Questions and answers on a minibinder for ureidoglycolate hydrolase

The target is ureidoglycolate hydrolase from Salinisphaera; the sequence may be one domain of it.

Target sequence: MNSRAETHVIEAEPLTASAFAPYGDVIETAGHEAVPMNQGWARRYHDLADVDVTDRQGRVQISLAHVQAEESPVALRLLERHPLGSQIFMPLSGHPFLVVVAGGREAPPRDALRAFVGGYGQGVNYHKGIWHHPMIALEADADFLIVDRQGPGANCEEIPIPDGPVEIHRAVRP

Starting binder, the first current lead: MKTKKQKAEEELMKKFARLIKVLRKEKKNGKTEELEKEKERLMKEIERFVKENPEALERDLIYYEVIEEYYLP

The predicted pose of the binder on its target:
């Protein structure tokens, strides 16, 4: 048997709350009502993500990650998931980034992968057990605020990209 | 310009997204009469929409997979 899997190509779609709903929350102000505060000098948007970190006596951990930019098309390296906690990634810049996810199945096939391009003012919260690729920065290096779990118990599972190579293409728009 | 099929897919996606949100609240906070009524309303709305727009389902398998996990023992 000498066949080799062809590279599977995914074109990234816009990051929207409706499209991302199976995988988690999109952190953004669009689609949310603001609450005035400080006598109207500030506007606050509540409850943008369900942080879920307390299983097995977990607690919140806050980190920063510096991610080197990659050029499209991006070859995927692995999938990971966190069965005991949610994980927020909020960029501190406005440059585009890729989010690659699959459902919480034990062994998702590569054609179940979806890719989203996010931009200014958007972050994500992966819900527990959702397969995802590490964050991918485009056009420029980016720092991400991370809000996730620390605590006892195994909380990181990694698998190679299933069913052969996958590349993410960001469609070029004029 | 979005096609009629693409518009139907987006509309169905929004309905499923709302249902998933309700199911997540129920799992986290427990069942309430308010959540049960909203869940029932959304399920009926989705059922009707699918009958009227069967072509929209082709791209929503992941939403069904997620929803089914909330109903499995």
């Amino acid at each position: 048997m000498n066949s080799r899997a062809e590279t599977h190509v995914i074109e990234a779609e816009p990051l929207t709350a409706s499209a991302f709903a199976p995988y988690g929350d999109v952190i953004e102000t669009a689609g949310h009502e603001a609450v005035p505060m400080n006598q109207g000098w500030a506007r606050r948007y509540h409850d943008l993500a369900d942080v879920d970190v307390t299983d097995r006596q977990g607690r919140v951990q806050i980190s920063l990650a510096h991610v080197q930019a990659e050029e499209s098309p991006v070859a995927l390296r692995l999938l990971e998931r966190h069965p005991l906690g949610s994980q927020i990634f909020m960029p501190l810049s406005g440059h585009p980034f890729l989010v690659v996810v699959a459902g919480g199945r034990e062994a998702p096939p590569r054609d179940a992968l979806r890719a989203f391009v996010g931009g200014y003012g958007q972050g994500v919260n992966y819900h527990k057990g959702i397969w995802h690729h590490p964050m991918i920065a485009l056009e420029a290096d980016a720092d991400f605020l991370i809000v996730d779990r620390q605590g006892p118990g195994a909380n990181c599972e990694e698998i190679p990209i299933p069913d052969g190579p996958v590349e993410i293409h960001r469609a070029v728009r004029p | 310009m979005k096609t009629k099929k693409q518009k139907a897919e987006e509309e169905l996606m929004k309905k499923f997204a709302r249902l998933i949100k309700v199911l997540r609240k129920e799992k986290k906070n427990g069942k309430t009469e308010e959540l049960e009524k909203e869940k029932e309303r959304l399920m009926k709305e989705i059922e009707r929409f699918v009958k009227e727009n069967p072509e929209a389902l082709e791209r929503d398998l992941i939403y069904y997979e997620v929803i089914e996990e909330y109903y499995l023992p």

Every structure and binding verdict here is computed from predicted interface quality, with no experiment behind it.

Is the p.Met13Glu/p.Glu69Asp/p.Tyr70His variant predicted to strengthen or weaken binding to the target? In the starting binder, Met13 on helix 1 rests against the target's Ser18 and Ala19. Glu69 and Tyr70, on helix 3, have no lasting contact with it.

Prediction: strengthen it, plainly. All three changes carry forward. Glu13 now forms a salt bridge with the target's Arg114, despite sitting near the target's own Glu13, and Asp69 forms one with Arg105. His70 still touches nothing lasting. The new charge pairs may help, but the pose shifts and the three changes can't be separated.

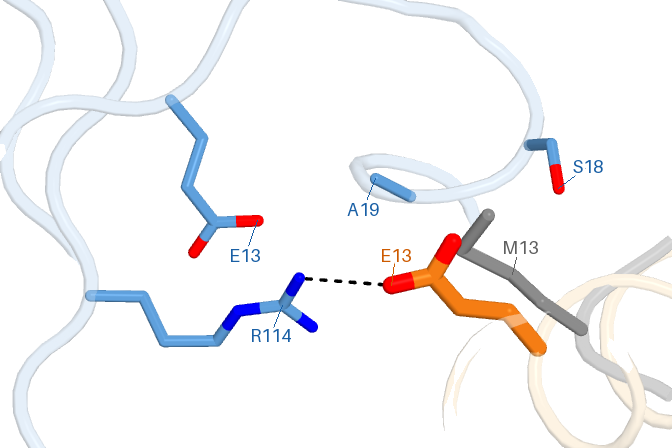
p.Met13Glu beside the target's Glu13, Ser18, Ala19 and Arg114, with the old side chain gray, the new one orange and the target's residues blue. These views use one predicted model apiece and draw its polar contacts as dashes; the discussion ignores those that don't recur across predictions.

I'd welcome your opinion on whether p.Arg59Leu is predicted to push the affinity of the binder up or down. Arg59, on helix 3, has a salt bridge with the target's Glu13 but also sits close to Arg114, a like charge.

Prediction: up, by a large margin, so Leu59 joins the current lead. It only grazes Arg114. Nearby, the binder's Tyr63 gains a hydrogen bond to the backbone of Ala19 and contact with Arg114, while Val66 reaches Tyr23. Removing a positive charge beside Arg114 probably eases repulsion.

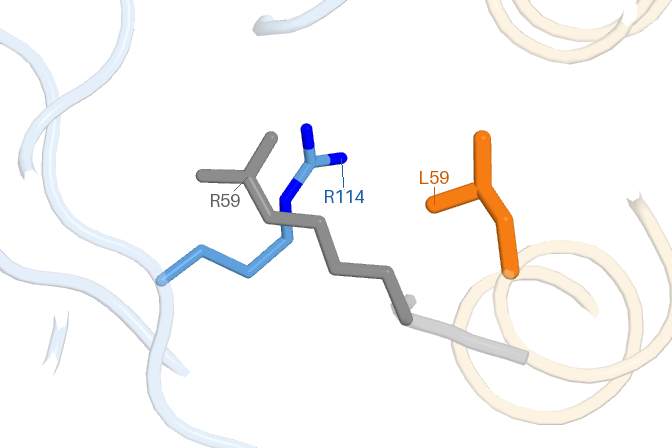
p.Arg59Leu near the target's Arg114, with the old binder laid onto the new pose.

Rate p.Lys14Tyr/p.Lys28Ala/p.Leu59Ile as a modification to the binder's predicted binding. Lys14 grazes the target's Ser18, Lys28 forms a salt bridge with Asp50, and Leu59 brushes Arg114.

Prediction: harmful, most likely, and severely so; the current lead stays. Tyr14 still only grazes Ser18, Ala28 rests against Asp52, and Ile59 loses its contact. The pose shifts, and Glu13 leaves Ser18 and Ala19. Losing the positive charge at 28 may contribute, though the trio hides each change's share.

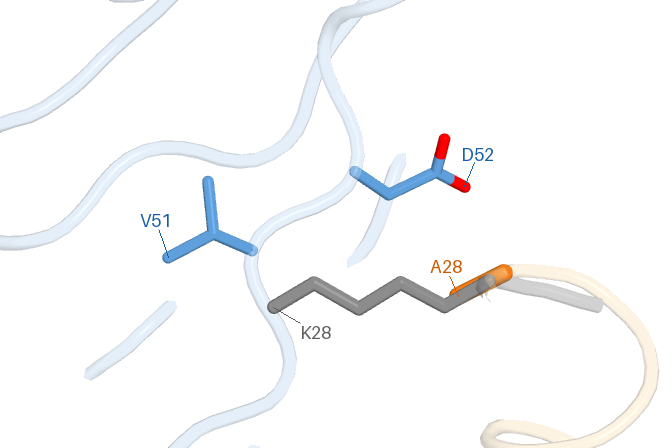
p.Lys28Ala near the target's Val51 and Asp52, with the old binder laid onto the new pose.

Is the p.Lys27Ala/p.Tyr63Gln/p.His70Tyr variant predicted to bind the target more strongly? Lys27 sits near the target's Lys128, a like charge. Tyr63 hydrogen-bonds to the backbone of Ala19 and to Arg114, and lies against Pro22 and Arg114. His70 touches Gly103, Gly129 and Ile130 and hydrogen-bonds to the backbone of Gly104.

Prediction: no, it appears to bind far more weakly, and the current lead is unchanged. The model gives no trustworthy placement, so new contacts can't be read. Gln63 lacks Tyr63's aromatic ring, which may matter, but no single change can be blamed.

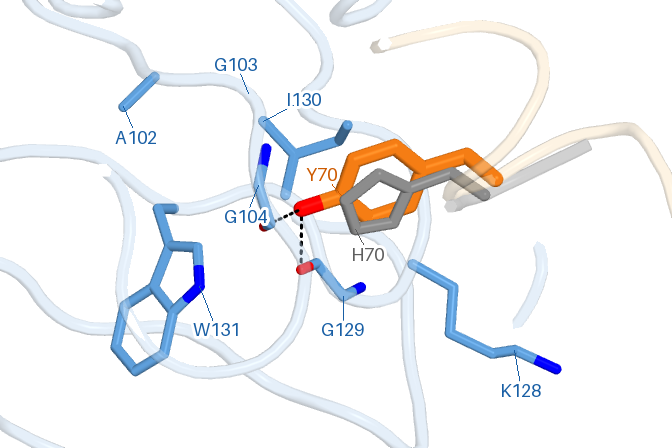
p.His70Tyr with the target's Ala102, Gly103, Gly104, Lys128, Gly129, Ile130 and Trp131.

What is p.Tyr63Asp/p.His70Leu predicted to do to the binder's affinity for the target? The two residues being replaced have the contacts just described: Tyr63 with Ala19, Pro22 and Arg114, His70 with the Gly103 to Ile130 surface.

Prediction: lowers it, by a large margin; neither change is kept. Asp63 contacts and hydrogen-bonds to the target's Tyr23 but loses Ala19, Pro22 and Arg114. Leu70 finds no lasting contact, and the pose shifts. Both new side chains lack the old ring, a plausible but unseparated cause.

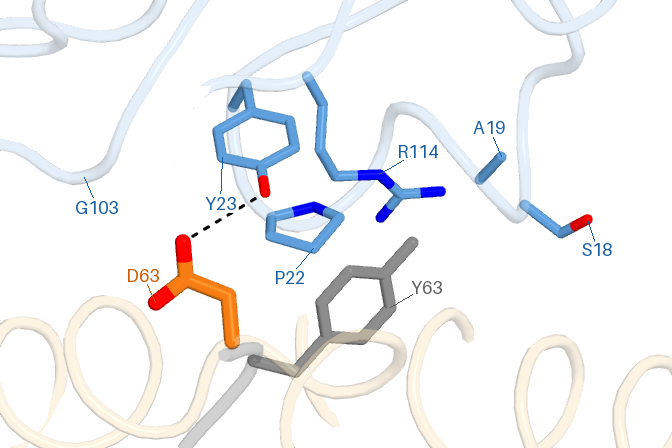
p.Tyr63Asp with the target's Ser18, Ala19, Pro22, Tyr23, Gly103 and Arg114.

Is the p.Ile20Leu/p.Val66Tyr/p.Pro73Tyr variant predicted to strengthen or weaken binding to the target? Ile20, on helix 1, lies against the target's Ala21 and Pro22. Val66, on helix 3, meets Pro22, Tyr23 and Gly103. Pro73, in the end loop, brushes Arg105.

Prediction: weaken it, severely, so the current lead stands. No reliable pose emerges to show what replaces those contacts. Tyr66 is much bulkier than Val66 and may not fit, but the other two changes could also contribute.

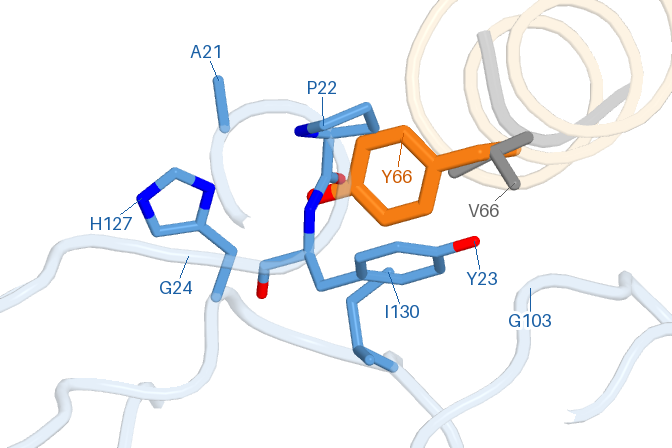
p.Val66Tyr among the target's Ala21, Pro22, Tyr23, Gly24, Gly103, His127 and Ile130, with the variant laid onto the earlier design's pose.

I'd welcome your opinion on whether p.Tyr63Gln/p.Val66Asp/p.Asp69Trp is predicted to push the affinity of the binder up or down. Tyr63 and Val66 have the contacts given above. Asp69 touches the target's Gly104 and forms a salt bridge with Arg105.

Prediction: down, by a large margin; the current lead remains. Gln63 still meets Pro22 and Arg114, and adds Tyr23, but loses both hydrogen bonds. Asp66 only skims Gly104 and Arg105, and Trp69 has no lasting contact. The pose shifts. Trp69 cannot replace the negative charge facing Arg105, one likely cost among several.

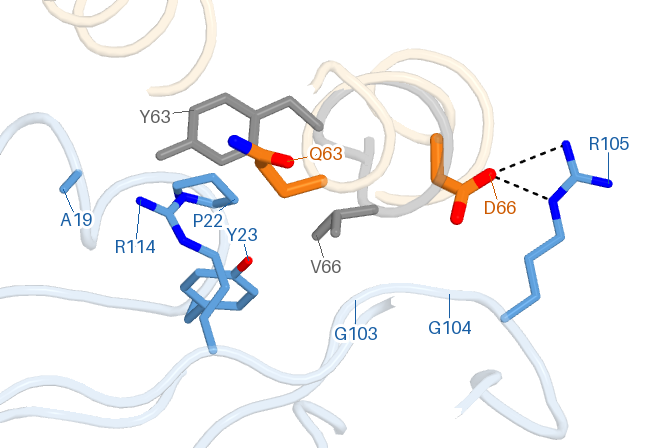
p.Tyr63Gln and p.Val66Asp with the target's Ala19, Pro22, Tyr23, Gly103, Gly104, Arg105 and Arg114.

Rate p.Arg24Asp/p.Asp69Glu as a modification to the binder's predicted binding. Arg24, on helix 1, forms a salt bridge with the target's Asp50 and a hydrogen bond with His127. Asp69 pairs with Arg105.

Prediction: harmful, most likely, and severely; neither change carries forward. The pose is too uncertain to give contacts. Asp24 would bring a negative charge where Arg24 faced Asp50, a probable problem, though the longer Glu69 may also play a part.

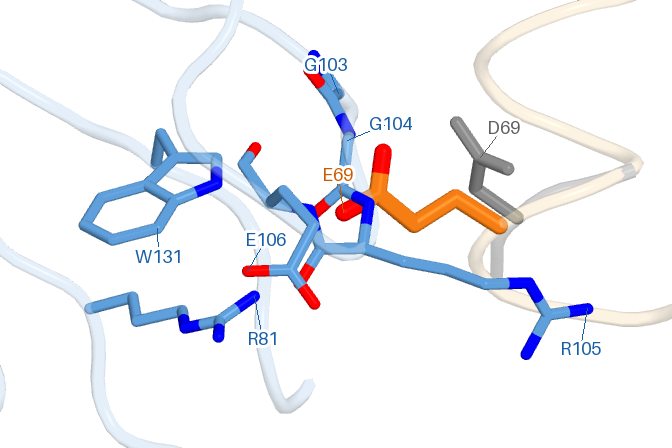
p.Asp69Glu with the target's Arg81, Gly103, Gly104, Arg105, Glu106 and Trp131, with the variant laid onto the earlier design's pose.

Is the p.Leu59Phe variant predicted to bind the target more strongly? Leu59 makes only marginal contact with the target's Arg114.

Prediction: no, it appears to bind far more weakly, and Leu59 stays in the current lead. Phe59 rests more fully on Arg114, yet Tyr63 loses that residue and its hydrogen bond to the backbone of Ala19, and Val66 loses Tyr23. The larger ring may crowd its neighbours.

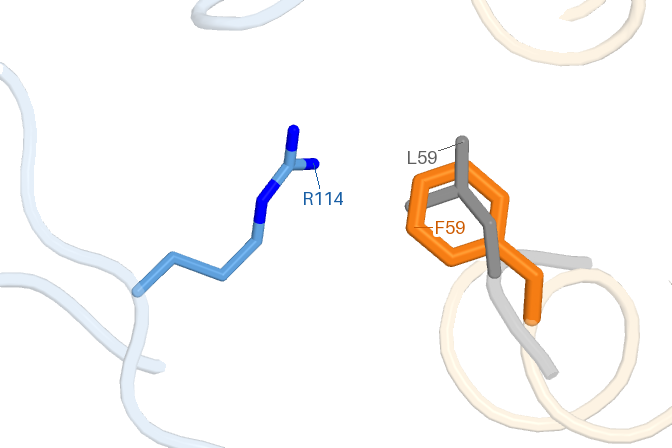
p.Leu59Phe beside the target's Arg114.

What is p.Arg24Tyr/p.Val66Tyr predicted to do to the binder's affinity for the target? Arg24 pairs with the target's Asp50 and also meets His127; Val66 lies against Pro22, Tyr23 and Gly103.

Prediction: lowers it, by a large margin, leaving the current lead in place. Again, no dependable pose shows the new contacts. Tyr24 lacks the positive charge that suits Asp50, and Tyr66 adds bulk; either or both may be responsible.

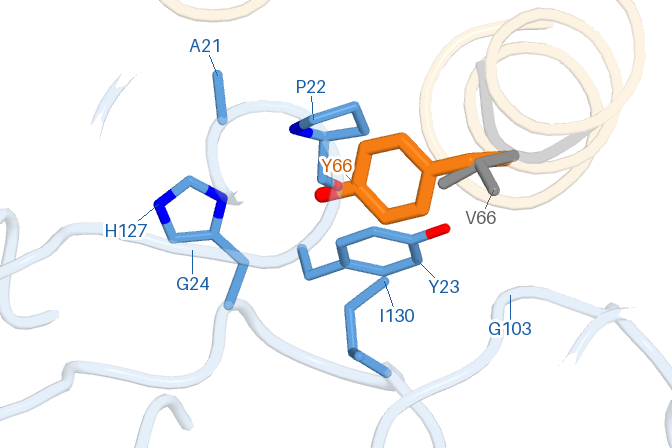
p.Val66Tyr with the target's Ala21, Pro22, Tyr23, Gly24, Gly103, His127 and Ile130, with the variant laid onto the earlier design's pose.

Is the p.His70Tyr variant, now on its own, predicted to strengthen or weaken binding to the target? His70 touches the target's Gly103, Gly129 and Ile130, with a hydrogen bond to the backbone of Gly104.

Prediction: weaken it, plainly; His70 is retained. Tyr70 moves to His127 and Lys128, giving up the old contacts. Arg24 also trades its salt bridge with Asp50 for one with Asp25. The larger Tyr probably doesn't fit where His70 sat.

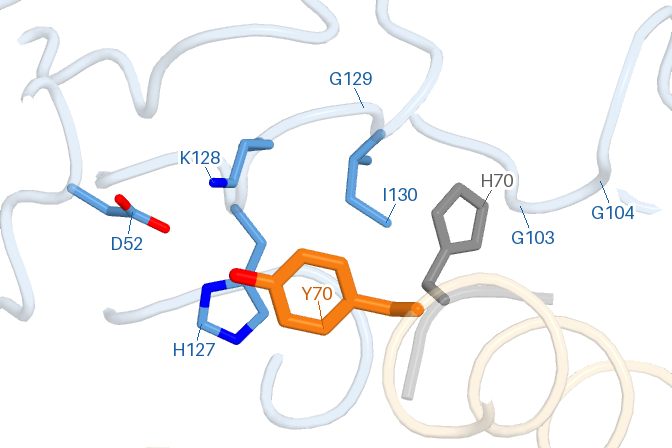
p.His70Tyr with the target's Asp52, Gly103, Gly104, His127, Lys128, Gly129 and Ile130.

I'd welcome your opinion on whether p.His70Ile is predicted to push the affinity of the binder up or down. The same His70 contacts are at stake.

Prediction: down, by a large margin, so His70 stays. Ile70 still touches the target's Gly129 and Ile130 but loses Gly103 and the hydrogen bond to Gly104. Its side chain cannot hydrogen-bond, which likely explains part of the loss.

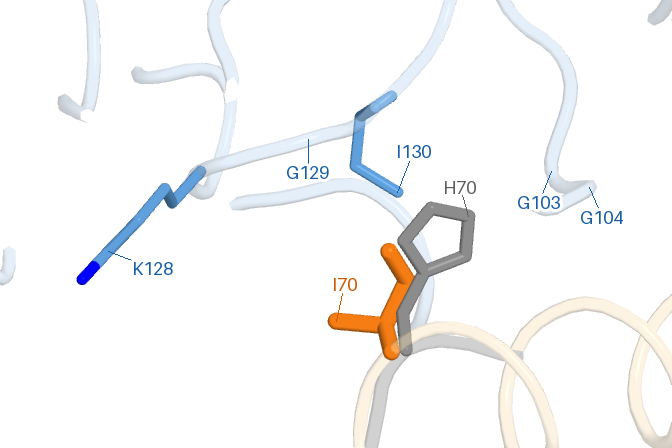
p.His70Ile with the target's Gly103, Gly104, Lys128, Gly129 and Ile130.

Rate p.Lys27Glu as a modification to the binder's predicted binding. Lys27, on helix 1, lies near the target's Lys128, positive beside positive.

Prediction: beneficial, most likely, by a plain margin; Glu27 enters the current lead. It makes no lasting contact itself. Tyr63 gains contact with Tyr23, while His70 loses Gly129. Removing the like charge near Lys128 is the likeliest benefit.

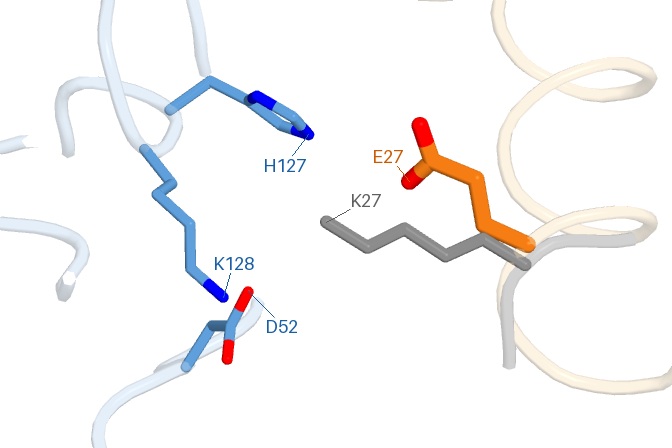
p.Lys27Glu near the target's Asp52, His127 and Lys128.

Is the p.Ile20Val/p.Asp60Ala variant predicted to bind the target more strongly? Ile20 rests on the target's Ala21 and Pro22. Asp60, on helix 3, doesn't touch the target.

Prediction: yes, it appears to bind plainly more strongly, and both changes carry forward. Val20 keeps Ala21 and Pro22, and Ala60 still touches nothing. The contacts therefore don't explain the gain, nor show which change matters.

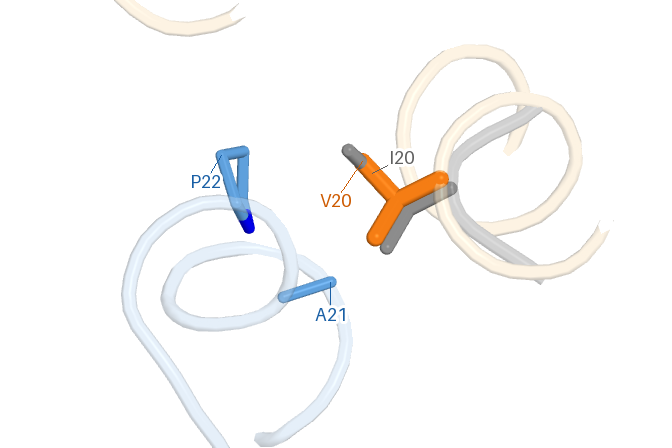
p.Ile20Val against the target's Ala21 and Pro22.

What is p.Ala17Ile predicted to do to the binder's affinity for the target? Ala17, on helix 1, just brushes the target's Ser18 and Ala21.

Prediction: lowers it, by a large margin; Ala17 stays. Ile17 rests more firmly on Ala21, but Glu13 loses its salt bridge with Arg114, and Leu59 loses contact with Arg114. The added bulk may disturb these neighbours.

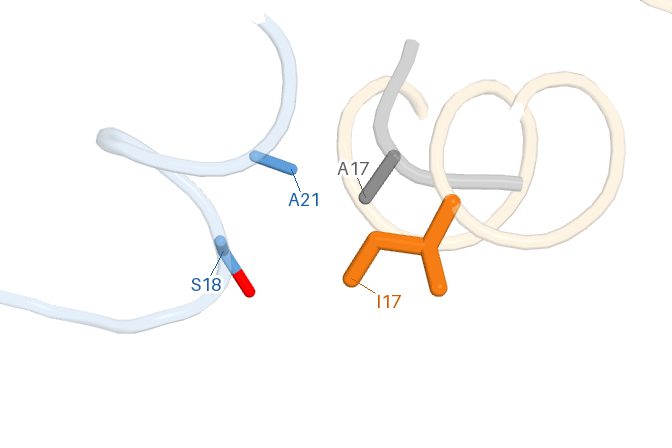
p.Ala17Ile with the target's Ser18 and Ala21.

Is the p.Leu59Gln variant predicted to strengthen or weaken binding to the target? Leu59 now lies against the target's Arg114.

Prediction: weaken it, plainly, so the current lead keeps Leu59. Gln59 only skims Arg114, and Glu13 loses its salt bridge there. A polar side chain seems a poorer fit than Leu59 at this spot.

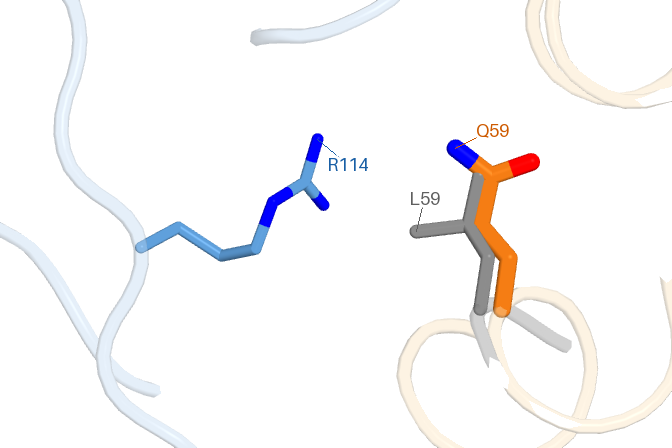
p.Leu59Gln beside the target's Arg114.

I'd welcome your opinion on whether p.Arg24Asn/p.Lys28Thr/p.Tyr71Phe is predicted to push the affinity of the binder up or down. Arg24 and Lys28 both form salt bridges with the target's Asp50, and Arg24 also touches His127. Tyr71, on helix 3, hydrogen-bonds to the backbone of Pro22 and to His127.

Prediction: down, by a large margin; none of the three is kept. Asn24 and Thr28 make no lasting contact, and Phe71 only skims His127. His70 also loses Gly103, Gly104 and Ile130. Losing both positive charges facing Asp50 probably hurts, but Tyr71's lost hydroxyl may too.

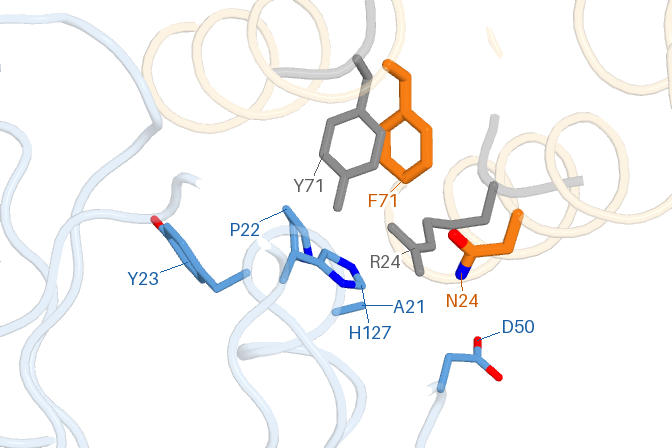
p.Tyr71Phe and p.Arg24Asn with the target's Ala21, Pro22, Tyr23, Asp50 and His127.

The overall best is the lead set by p.Ile20Val/p.Asp60Ala, which also carries p.Met13Glu, p.Lys27Glu, p.Arg59Leu, p.Glu69Asp and p.Tyr70His. It is predicted to bind far better than the starting binder.

Final binder: MKTKKQKAEEELEKKFARLVKVLRKEEKNGKTEELEKEKERLMKEIERFVKENPEALELALIYYEVIEDHYLP

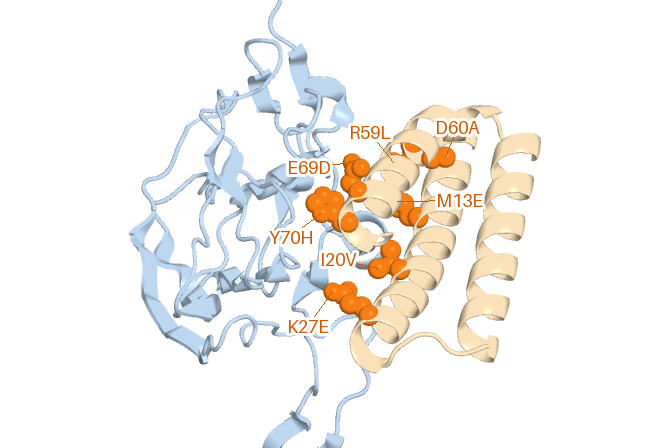
The whole final complex, target pale blue and binder pale orange, with side chains that differ from the start as orange spheres.

What, then, does this target want from a binder? The predictions favor matching its charges. Arg24 and Lys28 suit the target's Asp50, and Asp69 suits Arg105, though these positions were only ever changed alongside others. Glu13 can pair with Arg114. A positive charge at 27, near Lys128, is best avoided.

Position 59 favors Leu: Arg, Phe and Gln each fare worse in direct comparison, and Ile fails in a combination. Position 70 favors His, which reaches the Gly103 to Ile130 surface and hydrogen-bonds to Gly104; Tyr and Ile each fail alone there, and Leu fails in company.

Against Ala19, Pro22 and Tyr23, the predictions favor keeping Tyr63, with its ring and hydrogen bonds, and a compact, nonpolar Val66. Tyr71 appears useful for its hydrogen bonds to Pro22 and His127. Evidence for all three comes only from combined changes. On helix 1, small Ala17 is favored over bulky Ile, and Val20 sits well on Ala21 and Pro22, though its own benefit is unproven. Above all, a new contact is no guarantee: Phe59 and Ile17 each gain one and are still predicted to bind far more weakly.